# Designing a nanobody against a spider glutathione S-transferase

The target is glutathione S-transferase 2 isoform X1 from Parasteatoda tepidariorum.

Target sequence: MPIDLYMHPMSSPCRAVLITAEQLGIKFNKKIVDVLTGEQFTPEYMKINPQHCVPTINDDGFFLWESRAILKYLVNQYAPNSLLYPKNPKIRATVDRLLYFDIDVLYKAQQEVLYPTISKGETADSEKQEAYKKALEYLEMFLSKTAYVAGNSVTIADYSILASITSTEVC

Starting nanobody, with both chains numbered sequentially as shown: QVQLQESGGGLVQAGGSLRLSCVASGRIDNGYSHVWFRQAPGKERKFVAAIYGDIIKYAESVKGRFTISRDNAKNTVHLQMNSLKPEDTAVYYCHSANYFTREHYWGKGTQVTVSS

Here is the predicted structure of the unmutated complex.
């Protein structure tokens, strides 16, 4: 059976999952969750994901959320020899470190800048803008050393980071 | 922290009207969605209506009878309930959430009882 993907089109983490799945030849049964009007808080969705977020997958009864965990799962389960998530421990650890950089530094800082603009039409304060600028400087430093963020071949870290940096313009 | 307090529930005869209010203790803005849910005894909580900016949604069972609205100056969301039916009997919960900050809050609920 195809994997169910609970998602919303404006979500950059959902885009990371879609990009990775396309590269792996995985097709989803896409199920739109209207997160802007609170659908994720219905009992129906809370049974699927009690943390009420997207993306969420259902792989034949295996429910998983957190886009960066989903990326690893898709490679490990459906393309375990793919260089998108290499098996070499040092390379894999570097990919994992960059996924943590993406969620905790880059995406987090971006969201703190983006929220005042989207919800209030205001510019984020200078501290938040500086934090996002610094996150981008780290990313540029990583890319000054290798063709891709984790080395000389594209990995799931590149797809996750690409989705994050392209979300500032979407709406 | 935002706290939500519902009011306006009570006992009403079928065909009657009630107006529920949900007052937020903290500032809310257009980045928040506001949702009314209801829960009959022994049943799961069910969606009733939502408002987010200019977007308004209703459960099919209440379309044309219920109207959700918001007064940002008073930090208040309303649910006008007309043509009430016994099956509308439930505890009504106010819920407010900001998807981007992941903040979300629940009220304690207000009882609505519609007698036939």
């Amino acid at each position: 059976m195809p994997i169910d993907l609970y998602m919303h089109p404006m979500s950059s983490p959902c885009r990371a999952v879609l990009i990775t799945a396309e590269q792996l030849g995985i097709k989803f049964n896409k199920k739109i969750v209207d997160v802007l009007t609170g659908e994720q808080f219905t009992p129906e969705y809370m049974k699927i994901n009690p943390q009420h977020c997207v993306p969420t997958i259902n792989d034949d009864g295996f429910f998983l959320w957190e886009s960066r965990a989903i990326l690893k799962y898709l490679v490990n389960q459906y393309a375990p020899n793919s260089l998108l998530y290499p098996k070499n421990p040092k390379i894999r650890a570097t990919v994992d470190r960059l996924l943590y950089f993406d969620i905790d530094v880059l995406y987090k800082a971006q969201q703190e800048v983006l929220y005042p603009t989207i919800s209030k039409g205001e510019t984020a304060d200078s501290e938040k803008q500086e934090a996002y600028k610094k996150a981008l400087e780290y990313l540029e430093m990583f890319l000054s050393k290798t063709a891709y963020v984790a080395g000389n071949s594209v990995t799931i870290a590149d797809y996750s980071i690409l989705a994050s940096i392209t979300s500032t313009e979407v709406c | 922290q935002v706290q939500l307090q519902e009011s306006g529930g009570g006992l009403v005869q079928a065909g009657g009207s009630l107006r529920l209010s949900c007052v937020a203790s903290g500032r809310i803005d257009n980045g928040y969605s506001h949702v009314w849910f209801r829960q009959a005894p022994g049943k799961e909580r069910k969606f009733v209506a939502a408002i987010y900016g200019d977007i308004i949604k209703y459960a099919e069972s209440v379309k044309g009878r219920f109207t959700i609205s918001r007064d940002n100056a008073k930090n208040t969301v309303h649910l006008q309930m007309n043509s009430l039916k016994p099956e509308d009997t439930a505890v009504y919960y106010c819920h407010s959430a900001n998807y981007f900050t992941r903040e979300h809050y629940w009220g304690k609920g207000t009882q609505v009882t519609v007698s036939s």

All structures and binding outcomes here are computational estimates, and none has been measured.

## The CDR1 and CDR2 loops

Binder Gly31, in CDR1, just grazes target Ser119. Does G31L enhance binding? No, predicted binding falls sharply, so the starting design remains the incumbent, the best so far and the basis for the next mutant. No reliable pose emerges, leaving no contacts to explain the loss.

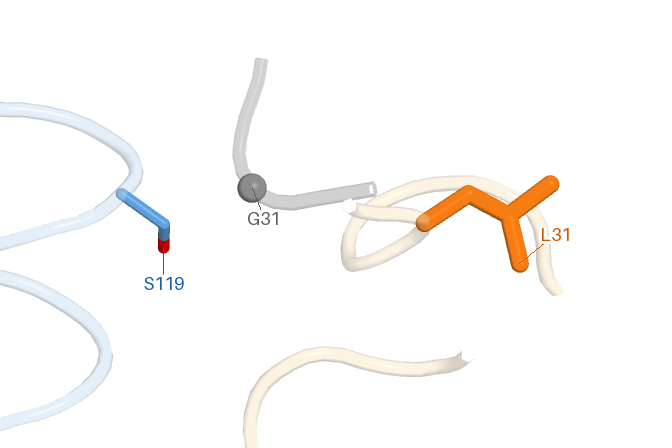
G31L is laid onto the earlier pose beside target Ser119, with the old residue gray, the new one orange and the target blue. In every panel, a dashed line is a polar contact in that particular model; the discussion ignores those that don't recur across predictions.

Binder Gly53, in CDR2, has no consistent contact with the target. Is G53R a gain, a loss or neutral? It is a predicted gain, and this mutant becomes the incumbent. Arg53 hydrogen-bonds to the backbone of target Ile118, probably because its long side chain carries a donor to a carbonyl that glycine cannot reach.

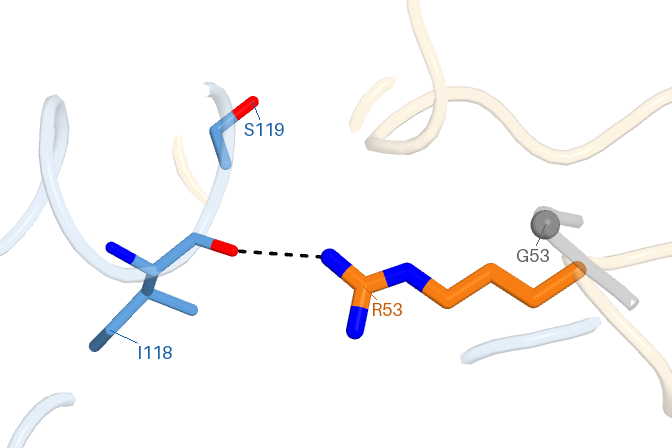
G53R is shown with target Ile118 and Ser119.

Binder Lys57, also in CDR2, forms a salt bridge with target Asp34 and rests against target Thr37. How does K57H affect recognition? Predicted recognition suffers badly, and Lys57 stays. The mutant cannot be placed with confidence. Histidine is shorter and mostly uncharged, so it likely cannot sustain the salt bridge.

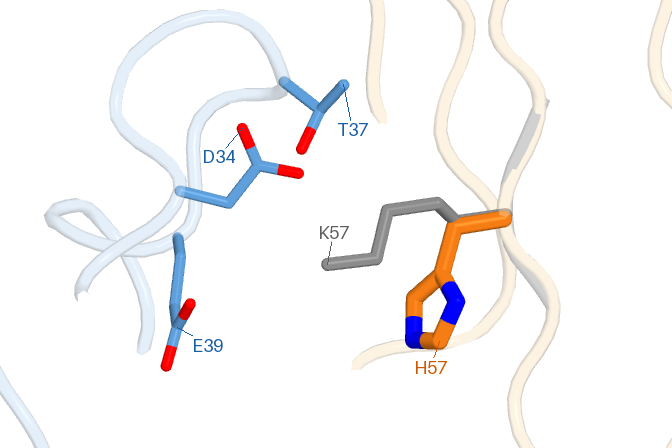
K57H is laid onto the earlier pose near target Asp34, Thr37 and Glu39.

## The target surface from Val35 to Phe41

Binder Tyr52, in CDR2, touches target Leu36. In CDR3, Ala97 and His104 both lie against target Phe41, and His104 also touches and hydrogen-bonds to target His52. If Y52H+A97H+H104Y is introduced, is binding predicted to drop? No, it is predicted to rise, and all three mutations are carried forward.

The binder's new His52 still touches target Leu36, while its Tyr104 meets target Phe41 and His52 without the old hydrogen bond. Binder His97 keeps the Phe41 contact and hydrogen-bonds to target Gln40 and the backbone of target Val35. Binder Ser33 also gains a hydrogen bond to the Leu36 backbone. These polar links may account for the rise, but no single mutation can be credited.

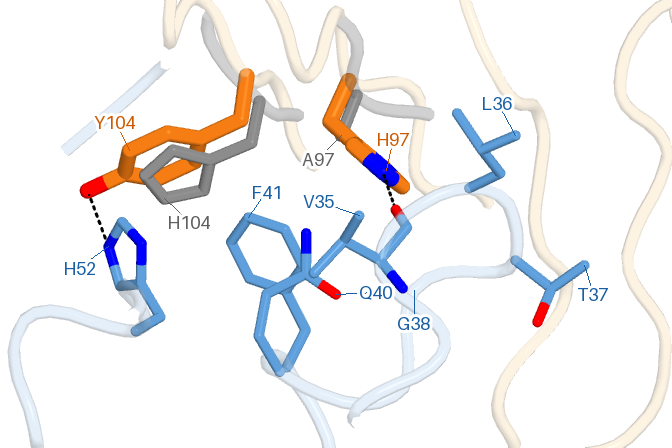
A97H+H104Y is shown with target Val35, Gln40, Phe41 and His52.

Binder Tyr99, in CDR3, leans on target Val35. Does Y99D undermine what the incumbent does well? Yes, predicted binding is far poorer, so Tyr99 stays. Asp99 hydrogen-bonds to target Gln40 and other contacts appear, but binder Phe37 leaves target Phe41 and binder Phe100 leaves target Met10. A small charged group seems a poor substitute for a ring on this nonpolar patch.

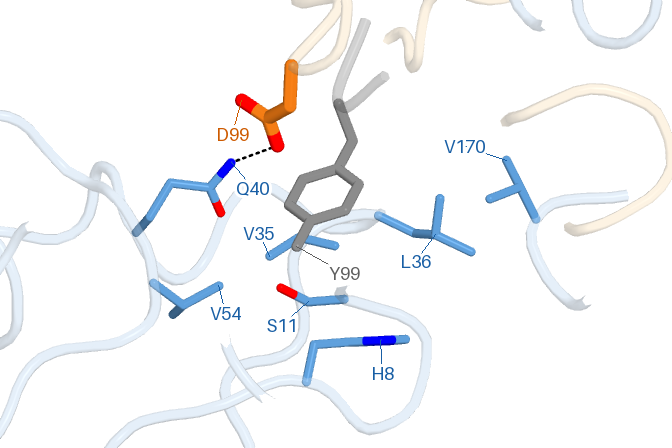
Y99D is shown with target residues including Val35, Leu36 and Gln40.

## CDR1 beside target Ser119 and Lys120

Binder Gly31 still only brushes target Ser119. Does G31T push affinity up or down? In neither direction, the prediction suggests, and the incumbent stands. Thr31 settles against target Ile118 and Ser119, but the added contact brings no evident benefit.

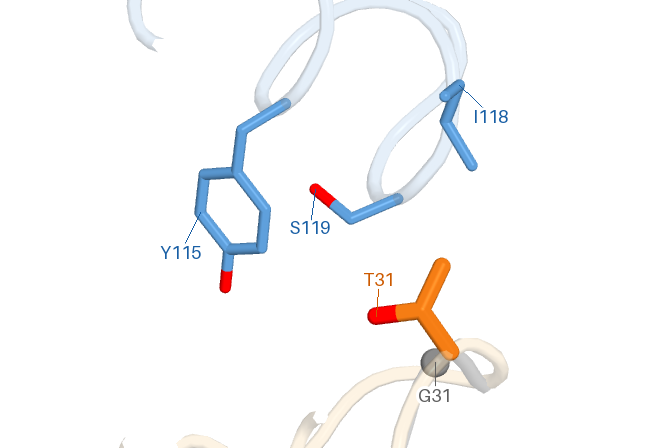
G31T is shown with target Tyr115, Ile118 and Ser119.

Binder Arg27 sits near target Lys120, another positive charge. Does R27W enhance binding? No, predicted binding is essentially unaltered, and Arg27 is retained. Trp27 removes the like-charge pairing but hardly reaches the lysine, which suggests that the repulsion costs little.

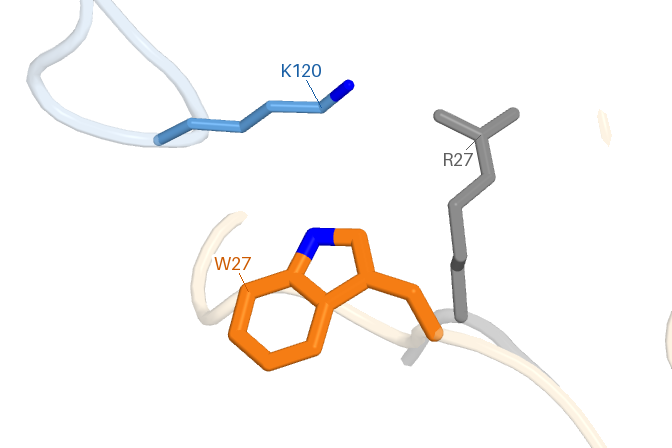
R27W is shown with target Lys120.

## CDR3 around target Tyr115

Binder Asn98 makes only glancing contact with target Tyr115 and Ser119. Is N98P a gain, a loss or neutral? It is a predicted loss and is not kept. Pro98 presses on Tyr115, but the nanobody shifts, and its Phe37 trades target Phe41 for Gly38. Proline's constraint on the backbone may reshape the loop.

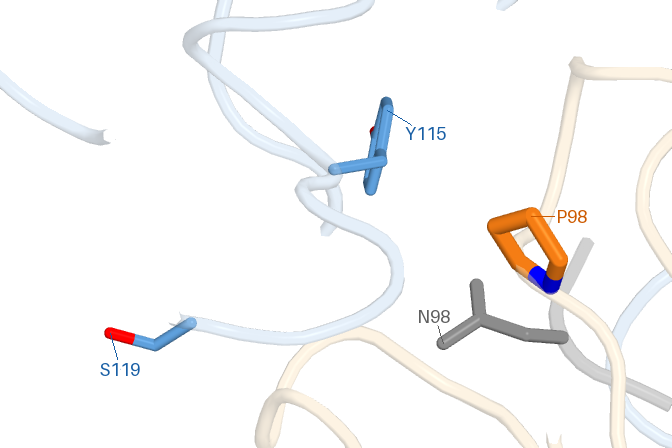
N98P is shown with target Tyr115 and Ser119.

Binder Asp29, in CDR1, hydrogen-bonds to target Ser119 and touches target Lys120. Binder Tyr99 meets target Val35, and binder Phe100 lies against target Met10, Tyr115 and Val170. What does D29S+Y99R+F100V do to recognition? Modelled recognition suffers greatly, and none of these mutations is kept.

Ser29 retains the Lys120 contact without the hydrogen bond, Arg99 stays on Val35 and adds a salt bridge to target Glu169, and Val100 reaches only Tyr115. Binder Phe37 again loses target Phe41. Lost nonpolar packing may outweigh the salt bridge, though the individual effects cannot be separated.

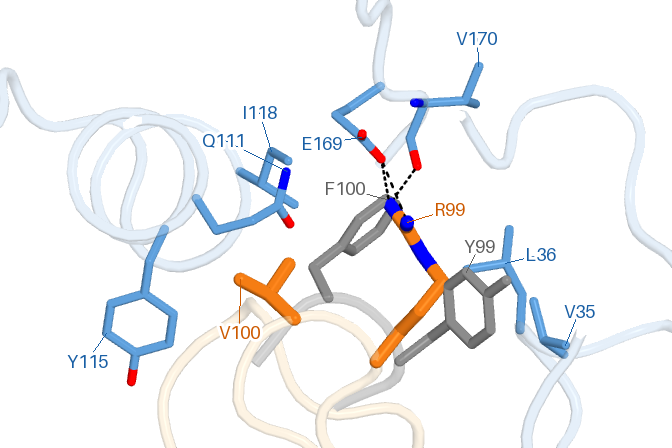
Y99R+F100V is shown with target Val35, Tyr115, Glu169 and Val170.

Binder Asn98 remains at the fringe of target Tyr115 and Ser119. With N98W, is binding predicted to drop? Yes, it is, so Asn98 stays. Trp98 lies against target Tyr115 and Pro116, but the pose moves and binder Phe37 parts from target Phe41. As with proline, closer local contact seems to come at the expense of the overall fit.

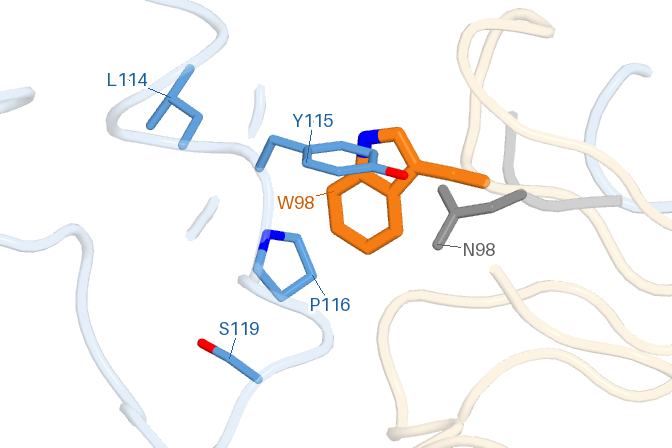
N98W is shown with target Leu114, Tyr115, Pro116 and Ser119.

## The target's Thr37 loop and Tyr115 helix

Binder Ala50, in CDR2, sits against target Thr37. Does A50D undermine the incumbent's binding? Yes, the predicted damage is severe, and Ala50 stays. No dependable pose is found. A plausible cause is that aspartate forces extra bulk and an unpaired charge into a space suited to a methyl group.

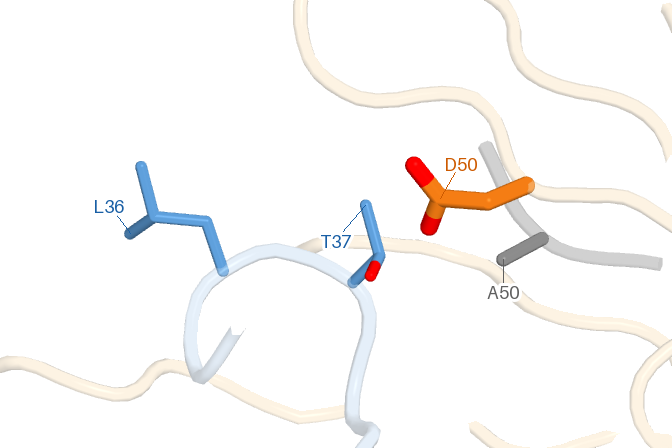
A50D is shown with target Leu36 and Thr37.

Binder Phe100, in CDR3, contacts target Met10, Tyr115 and Val170. Does F100W push affinity up or down? Predicted affinity goes up, making this mutant the incumbent. Trp100 keeps Met10 and Tyr115 and exchanges Val170 for target Leu36 and Ile118. Its larger ring system probably spans the nonpolar surface between loop and helix more fully.

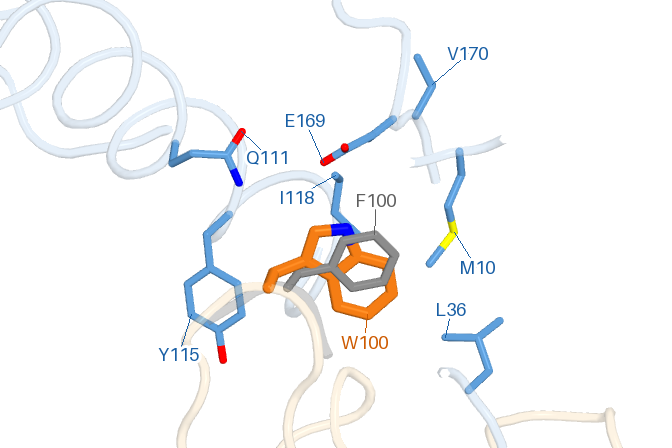
F100W is shown with target Met10, Leu36, Tyr115, Ile118 and Val170.

In this incumbent, binder Gly31 still just skims target Ser119. Does G31L enhance binding here? Yes, predicted binding improves, and the mutation is kept. Leu31 nestles against target Tyr115, Ile118 and Ser119. Binder Asn30 gains hydrogen bonds to the Ser119 side chain and backbone, while binder Asp29 moves from target Lys120 to Tyr115.

The same mutation fares very poorly in the starting design. The intervening changes may seat CDR1 so that leucine can cover the helix, although the contacts do not reveal which change matters.

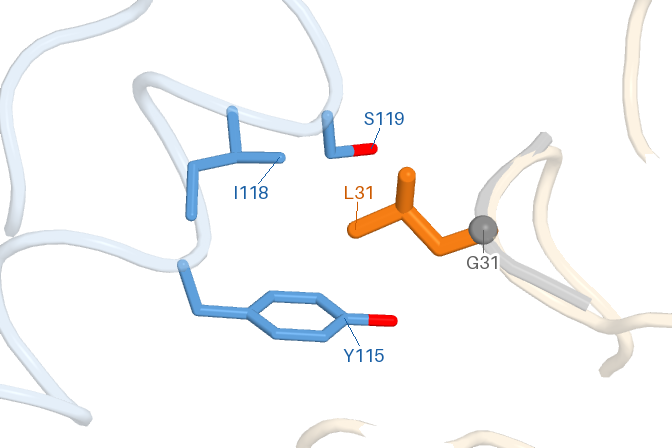
G31L is shown with target Tyr115, Ile118 and Ser119.

Binder Lys57 still pairs with target Asp34 and touches target Thr37. Is K57Q a gain, a loss or neutral? It is a large predicted loss, and Lys57 is retained. As with histidine, no trustworthy pose results. Glutamine can hydrogen-bond but is uncharged, so both replacements point to a need for the salt bridge.

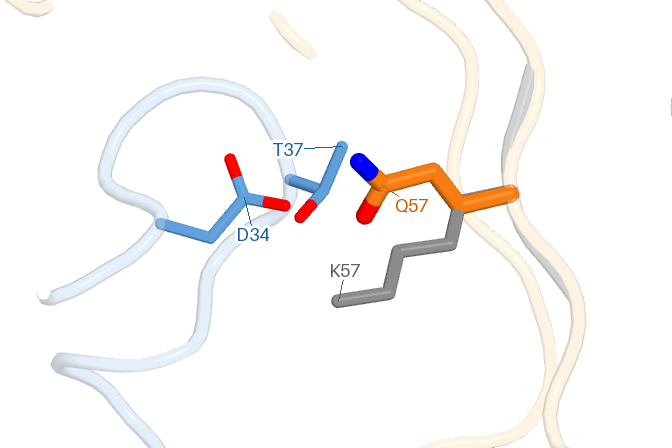
K57Q is laid onto the earlier pose beside target Asp34 and Thr37.

Binder Trp100 lies across target Met10, Leu36, Tyr115 and Ile118. How does W100P affect recognition? Predicted recognition suffers heavily, so Trp100 stays. Pro100 touches only target Cys171, and binder Asn30 loses its hydrogen bonds to target Ser119. Binder Tyr99 moves from target Met10 toward Cys53 and Val54. Removing the aromatic surface likely does the damage, perhaps together with a change in loop shape.

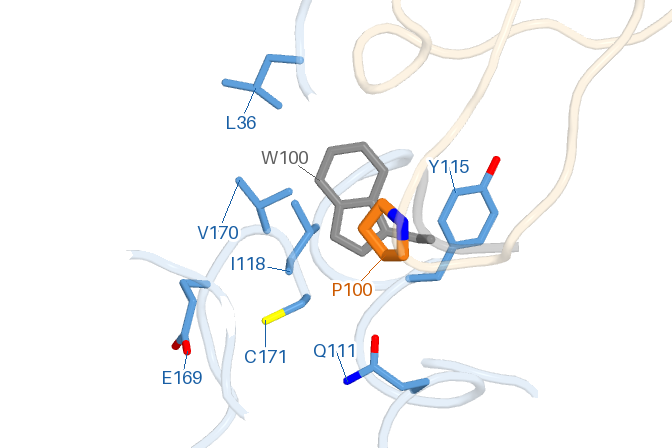
W100P is shown with target Leu36, Tyr115, Ile118 and Cys171.

## The whole interface

The best design carries G31L+Y52H+G53R+A97H+F100W+H104Y. Its interface is modelled with confidence, and its predicted binding is far better than that of the starting nanobody.

Final sequence: QVQLQESGGGLVQAGGSLRLSCVASGRIDNLYSHVWFRQAPGKERKFVAAIHRDIIKYAESVKGRFTISRDNAKNTVHLQMNSLKPEDTAVYYCHSHNYWTREYYWGKGTQVTVSS

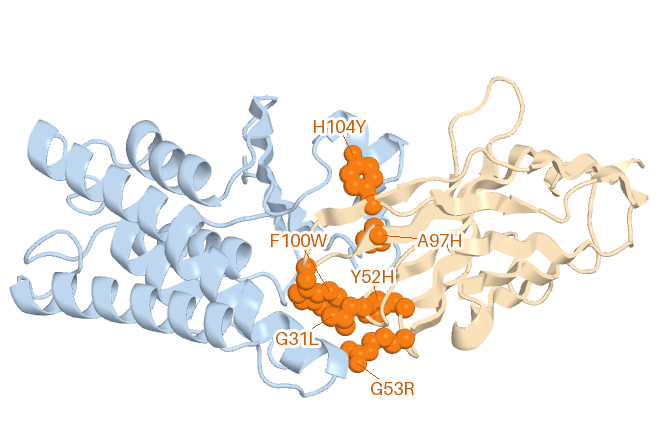
The final complex is shown with the target pale blue, the binder pale orange and the mutated side chains as orange spheres.

Along the target loop from Asp34 to Thr37, the predictions favor a binder with a long, positive side chain at position 57 and a small, uncharged one at 50. Binder Ser33 and His97 supply hydrogen bonds to this loop's backbone. Next door, target Phe41 is met by the rings of binder Phe37, His95, His97, Tyr104 and Trp106, and loss of the Phe37 contact recurs among the poorer mutants.

Toward target Met10 and the Tyr115 helix, the predictions favor aromatic residues at binder positions 99 and 100, with tryptophan the best tried at 100. They also favor arginine at 53 to reach the helix backbone, and nonpolar leucine at 31 once the other retained mutations are present.

The predictions argue against removing the charge at binder position 57, placing aspartate at 50 or 99, shrinking the side chain at 100, or replacing Asn98 with proline or tryptophan. They favor new contacts that leave the existing hold on target Asp34, Phe41 and Tyr115 intact.